A binder for this site has to cover a surface where greasy side chains lie among charged and polar ones, spread over strands, loops and short stretches of helix. Stripping water from such a surface is favorable in some places and costly in others. The target is an RHS repeat-associated core domain-containing protein from Morganellaceae, and the binder is a 78-residue minibinder.

Target sequence: MGGVNPYSYVHNPTGWVDPFGLTTTSFINDDVVNHSSKGDWKEASSMPPRDRKTFPNGRLSGGGHGQSAIRELEARGIPYNIEHTYPNGVRVGNIPNHASKAKRKGTGQSWFPENWTDADIKHAGKIVWNSPNSSTVTMLSGGTMVSGTHNGVFIRVVRDPKGGGSIFPDNSIQP

Starting binder sequence: MKDHIKRIMIKAAKEIYENIDNLDLTKSYIVTVPDPDFGDVNAIVSPADEGKFFVALTVEGVLYVDFVSEDEVKAFNQ

Computed backbone of the complex, before any changes:
Amino acid sequence: MGGVNPYSYVHNPTGWVDPFGLTTTSFINDDVVNHSSKGDWKEASSMPPRDRKTFPNGRLSGGGHGQSAIRELEARGIPYNIEHTYPNGVRVGNIPNHASKAKRKGTGQSWFPENWTDADIKHAGKIVWNSPNSSTVTMLSGGTMVSGTHNGVFIRVVRDPKGGGSIFPDNSIQP
Amino acid sequence: MKDHIKRIMIKAAKEIYENIDNLDLTKSYIVTVPDPDFGDVNAIVSPADEGKFFVALTVEGVLYVDFVSEDEVKAFNQ
Repeated sequence: MGGVNPYSYVHNPTGWVDPFGLTTTSFINDDVVNHSSKGDWKEASSMPPRDRKTFPNGRLSGGGHGQSAIRELEARGIPYNIEHTYPNGVRVGNIPNHASKAKRKGTGQSWFPENWTDADIKHAGKIVWNSPNSSTVTMLSGGTMVSGTHNGVFIRVVRDPKGGGSIFPDNSIQP
Repeated sequence: MKDHIKRIMIKAAKEIYENIDNLDLTKSYIVTVPDPDFGDVNAIVSPADEGKFFVALTVEGVLYVDFVSEDEVKAFNQ
């Protein structure tokens, strides 16, 4: 194998490597599903002392689009409002004690239909990501958002550029 | 170019953020951002997950999309 190895240019292997992750759903792991369904929570013990008095039961800080997040809100005694339920069962509303201002009023929070489990959300994310009928955009920051419908729900699946992601129903575009 | 487009996105999201208590967050909003290089840029801004804003705009025929965080909006005036 003289001085030229034809496999050296192929051994940076375009056929074995998915450099953008656009063809695989391995990023939709337990962390992504837990973020998307159960949510990210700030616990009172991790807050500055002044905030512990205001938020003794913690606060939802991101994700939490599954019924499991609603069960957690109820278990903690944290108020939430469902302002609208689409015919497909997607709910939109708000959580007044949410860490994000955009989620405290109106319909900034979306939830999957009540009967969707965390496993259903994971499955839907993978189906939408791989579907030829889904739309794909590459974000300026380098991430990818794939959007499509599964079981009558319009879903967005985000792969973050440095790892992680999110699966959520759109707040306004539902069949 | 990316930094310039991102600044336009942040300006658009800031408009929505400053009016967020008066807005229906199930809707997308068109925000016009004046720009010395591109003229008036029309951005579509939608509230998104984790306190972010999804922003889409077209400049010179190219579609740009990204999320803008509340922290990015707050830091913009620094």

All structures are predicted, and every effect comes from comparing computed interfaces, not from measurement. Each variant makes one change to the binder's parent sequence, meaning the best design up to that point. The starting design has no reliably defined position on the target.

The Asp66Ser variant is predicted to bind less strongly. The change replaces a carboxylate on the binder's fourth strand with a small, neutral hydroxyl. Neither version can be placed on the target with confidence, so contacts cannot explain the loss. Asp66 stays.

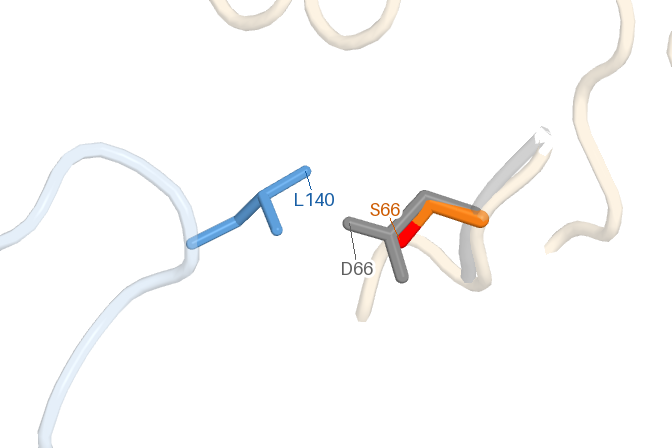
Asp66Ser near target Leu140, with the old binder laid onto the new pose, the old side chain in gray, the new one in orange and the target residue in blue. In every panel, a dashed line is a polar contact in that particular model; the text goes by what most predictions agree on, which may be fewer bonds.

Bearing the Glu50Asp change, the binder is predicted to bind the target far more strongly. This loop residue keeps its charge and loses a methylene, and the complex now has a defined arrangement. Asp50 hydrogen-bonds to the backbone of target Gly63, while its own backbone bonds to target Ser100. The shorter side chain may help the loop settle, despite the like charge of target Asp40 nearby. This variant becomes the parent sequence.

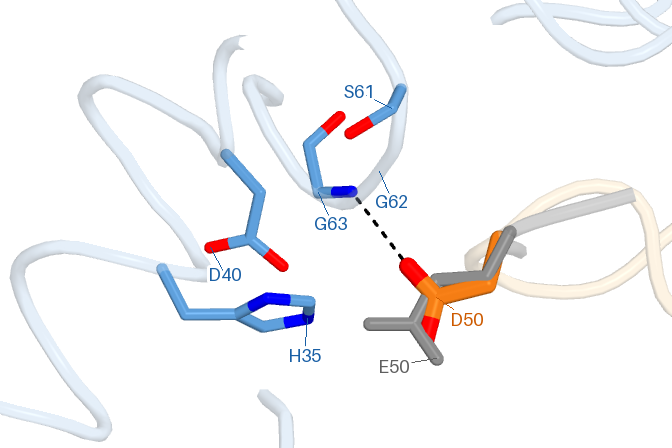
Glu50Asp with target His35, Asp40, Ser61, Gly62 and Gly63.

With Tyr17Arg present, the binder's hold on the target is expected to loosen sharply. Tyr17, in the first helix, rests against target Lys101, whereas the variant has no dependable placement. Arginine removes the aromatic face and would bring a positive charge up to the lysine, either of which could account for the loss. Tyr17 is kept.

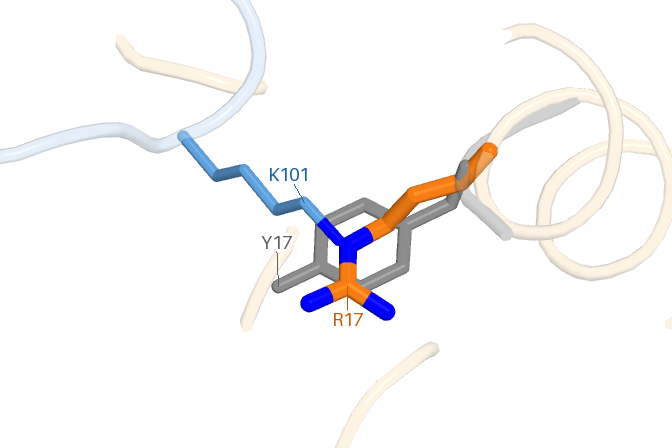
Tyr17Arg beside target Lys101, with the variant laid onto the earlier pose.

The Asp66Asn variant, built from the parent sequence, is modelled as a much weaker binder. In the parent, Asp66 lies against target Leu140 and Ser141 and hydrogen-bonds to both the side chain and backbone of that serine. With asparagine, the binding arrangement becomes uncertain. The two residues are nearly the same size, which suggests that the carboxylate itself matters, as the earlier serine result also allows. The change is dropped.

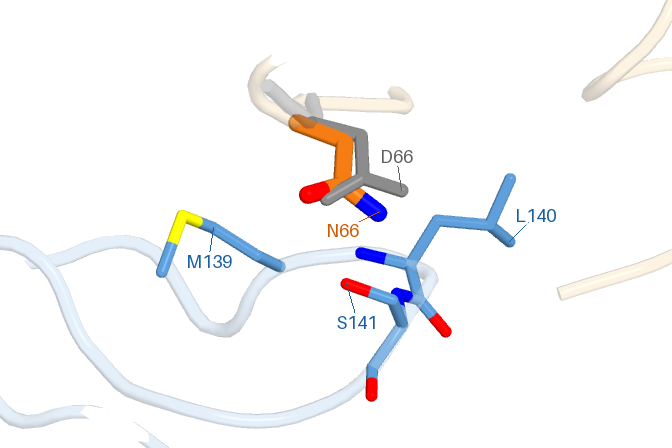
Asp66Asn laid onto the earlier pose, with target Met139, Leu140 and Ser141.

Asp49Tyr greatly improves predicted affinity for the target. In the parent, loop residue Asp49 hydrogen-bonds to target His35, His65, Ser166 and the Gly63 backbone, and touches Phe168. Tyrosine instead lies against target Met145, Arg156 and Phe168, with a hydrogen bond to the arginine. The whole binder shifts, and its Asp50 takes over the bonds to the histidines and Ser166.

Binder Ile20, Thr26 and Ala48 now reach target Ala102, Ser172 and Asn171, respectively, while binder Lys6 draws back from target Leu140 and the contacts with target Thr107 disappear. The gain plausibly comes from adding an aromatic contact while still supplying an acid to the polar pocket. Tyr49 joins Asp50 in the parent sequence.

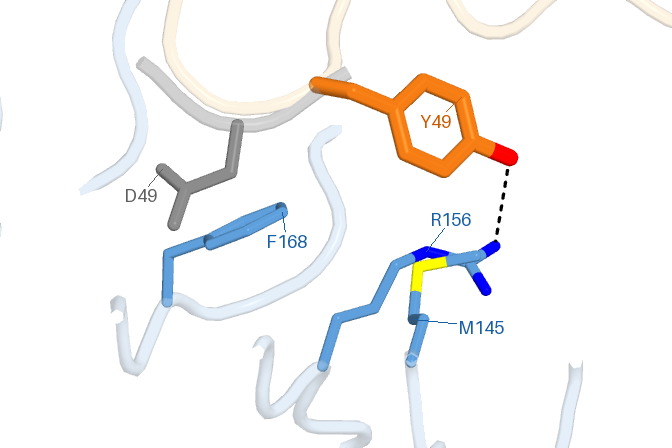
Asp49Tyr with target Met145, Arg156 and Phe168, the old binder laid onto the new pose.

The computed interaction between the target and the Tyr49Glu variant suffers badly. Glutamate gives up the tyrosine's contacts with target Met145 and Arg156 and turns to the polar pocket, bonding to His35 and Ser166 and touching His65 and Phe168. Several peripheral contacts revert to their earlier pattern. Both acids fare much worse than tyrosine here, so their hydrogen bonds seem a poor trade for the ring. The parent is unchanged.

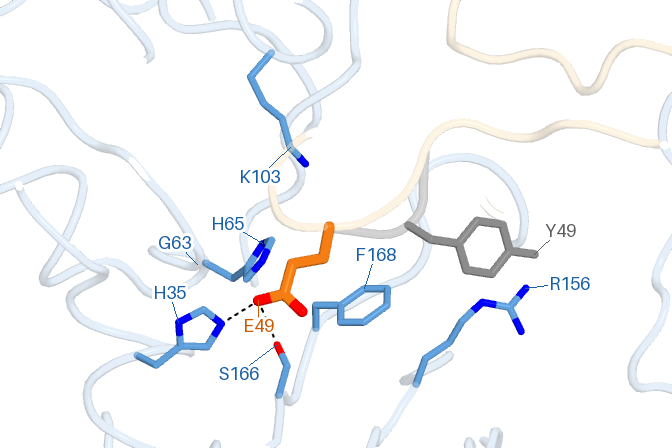
Tyr49Glu among target His35, Gly63, His65, Lys103, Arg156, Ser166 and Phe168.

The Tyr49Trp variant is expected to bind less strongly. Tryptophan still meets target Met145 and Arg156, but lacks the contact with Phe168 and the hydrogen bond to the arginine. Binder Thr26 and Ala48 also part from target Ser172 and Asn171. An aromatic ring alone is apparently not enough, and tyrosine's shape and hydroxyl may both contribute. Tyr49 remains.

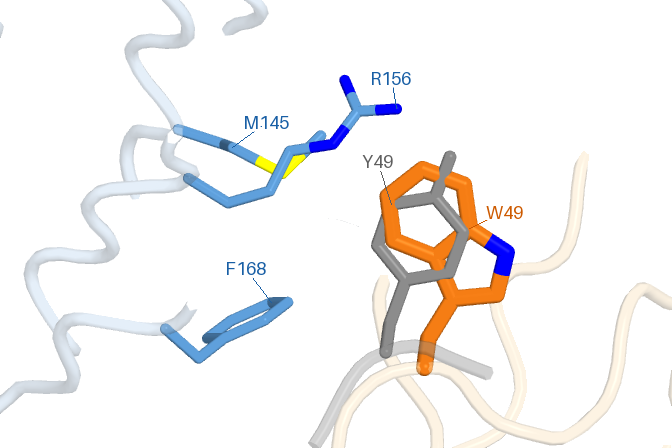
Tyr49Trp with target Met145, Arg156 and Phe168.

Bearing Asp50Asn, the binder is predicted to bind the target less strongly. Asp50 hydrogen-bonds to target His35, His65 and Ser166 and forms a salt bridge with Lys103. The neutral amide bonds to His65 and Lys103 and stays against Phe168, but loses the salt bridge and the bonds to His35 and Ser166. The salt bridge between binder Lys52 and target Asp160 also goes. This pocket appears to prefer a negative charge, and Asp50 is retained.

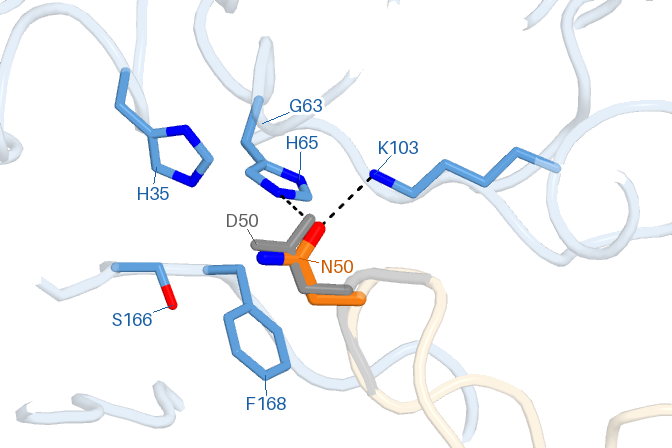
Asp50Asn among target His35, Gly63, His65, Lys103, Ser166 and Phe168.

With Asp21Trp present, the binder's grip is expected to stay about the same. Asp21, in a loop, touches target Lys105. Tryptophan spreads across target Lys101, Arg104 and Lys105 and hydrogen-bonds to the Lys101 backbone. The broader contact brings no clear benefit, perhaps because it is offset by removing an acid from beside a basic patch. The change is not carried forward.

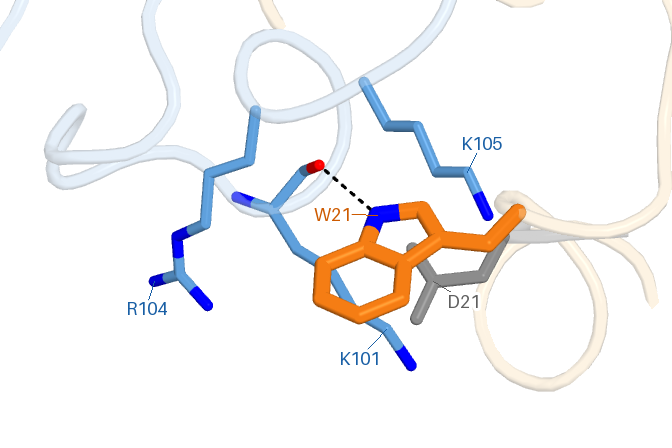
Asp21Trp beside target Lys101, Arg104 and Lys105.

Built from the same parent sequence, the Phe67Ala variant is by far the weaker binder in the prediction. Phe67 extends from the fourth strand onto target Met139, Met145 and Val158, whereas alanine only grazes Met139. Binder Tyr49 picks up a contact with Met139, but Asp50 loses its bond to target His35 and Lys52 its salt bridge. The ring likely both covers the hydrophobic patch and steadies the neighboring polar contacts. Phe67 stays.

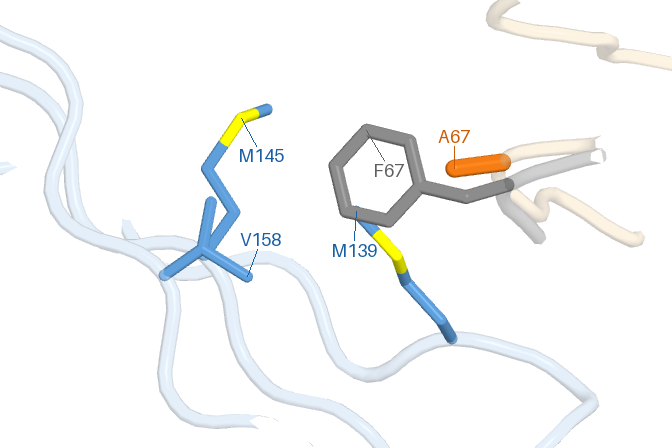
Phe67Ala with target Met139, Met145 and Val158.

Ala48Trp weakens predicted affinity for the target. Ala48 sits in the loop just before Tyr49 and touches target Asn171. Tryptophan lies against target Ala102 instead, and binder Asp21 and Thr26 lose their contacts with target Lys105 and Ser172. The bulky ring may nudge this edge of the binder out of place, and the parent keeps alanine.

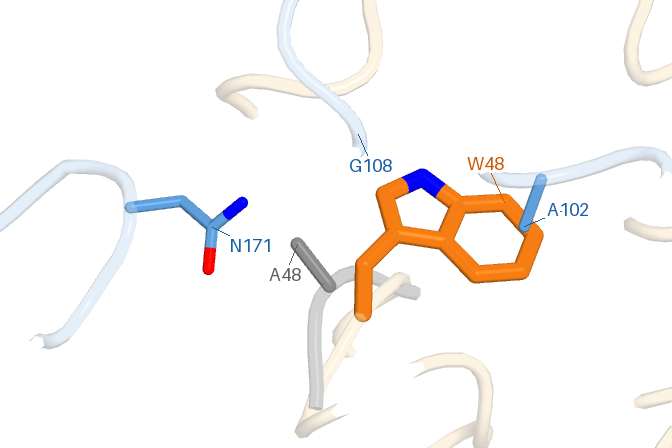
Ala48Trp with target Ala102, Gly108 and Asn171.

The modelled interaction between the target and the Lys6Thr variant is essentially unaffected. Lys6, in the first helix, only brushes target Leu140 and Ser141, and threonine has a similarly faint contact with Leu140. Neither length nor charge seems to count for much so near the rim. The parent sequence keeps Lys6.

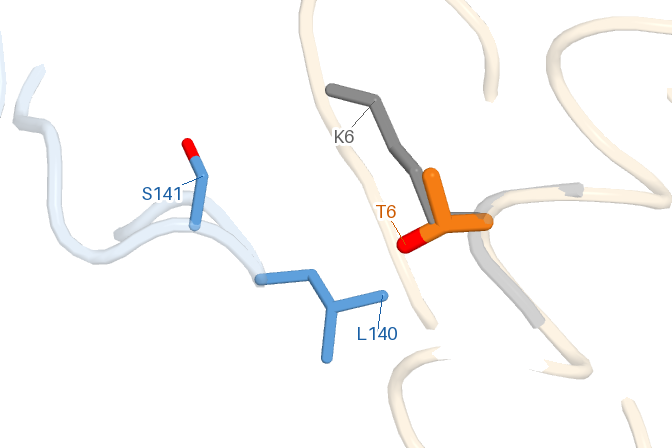
Lys6Thr near target Leu140 and Ser141.

The Pro47Ala variant is predicted to bind about as strongly as its parent. Neither residue makes a lasting contact with the target from this loop position. Binder Asp50 gains a hydrogen bond to the backbone of target Gly63, without evident benefit. Proline's rigidity appears dispensable here, but the change is not adopted.

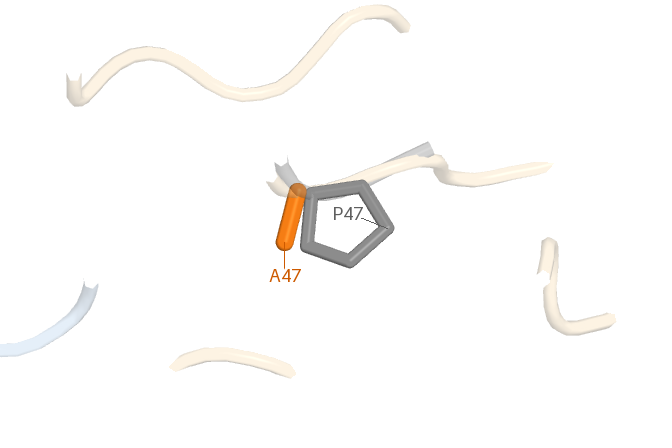
Pro47Ala, with no target residue close enough to be drawn.

Bearing Asp66Ile, the binder is computed to bind the target far less strongly. Isoleucine's side chain cannot reproduce the aspartate's hydrogen bonds to target Ser141, and the variant finds no well-defined position. Although target Leu140 is adjacent, a greasy residue does not compensate. Together with serine and asparagine, this result points to a need for the carboxylate, and Asp66 stays.

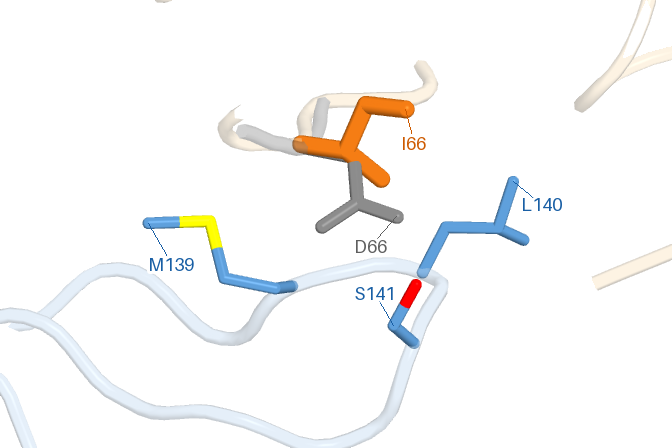
Asp66Ile laid onto the earlier pose, with target Met139, Leu140 and Ser141.

With Glu70Ser present, the binder's predicted hold loosens greatly. From the second helix, Glu70 lies along target Ser100 and Lys101, hydrogen-bonding to Ser100 and to the backbone of Lys101 and Ala102. Serine keeps only the bond to Ser100, and binder Ala48 and Phe54 lose touch with target Asn171 and Val137. Glutamate probably has the reach and charge to cap the backbone amides at the start of this target helix. Glu70 is kept.

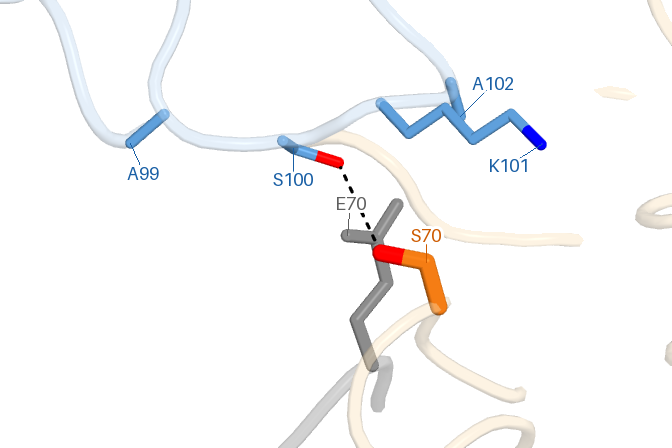
Glu70Ser with target Ala99, Ser100, Lys101 and Ala102.

The best design overall is Asp49Tyr+Glu50Asp. It has a confidently modelled interface and is predicted to bind far better than the starting design.

Final binder sequence: MKDHIKRIMIKAAKEIYENIDNLDLTKSYIVTVPDPDFGDVNAIVSPAYDGKFFVALTVEGVLYVDFVSEDEVKAFNQ

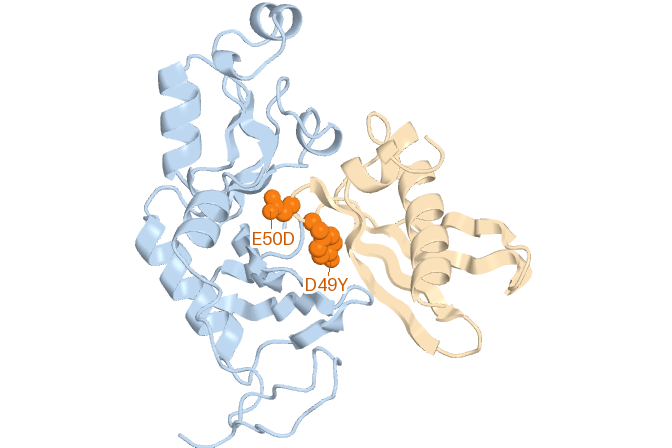
The whole final complex, with the target in pale blue, the binder in pale orange and the side chains of Asp49Tyr+Glu50Asp as orange spheres.

Against this target, the predictions favor an aromatic center flanked by well-placed acids. Binder position 67 needs a large hydrophobic side chain such as phenylalanine over target Met139, Met145 and Val158, and position 49 does best with tyrosine against target Met145, Arg156 and Phe168. The preferred acids are aspartate at 50 for the target pocket of His35, His65, Lys103 and Ser166, aspartate at 66 for target Ser141, and glutamate at 70 for target Ser100 through Ala102. Tyrosine at 17 suits target Lys101.

Other modelled contacts are untested by any variant. Binder Phe54 adds to the hydrophobic center, Lys52 pairs with target Asp160, and Lys2, Ile5, Met9 and Tyr64 gather around target Leu140, whose backbone bonds to that of binder Val65.

The predictions disfavor neutral replacements for the key acids, an acid or tryptophan at 49, arginine at 17, a small residue at 67 and bulk at 48. Positions 6, 21 and 47 tolerate the changes tried but gain nothing from them, even where the new side chain covers more of the target.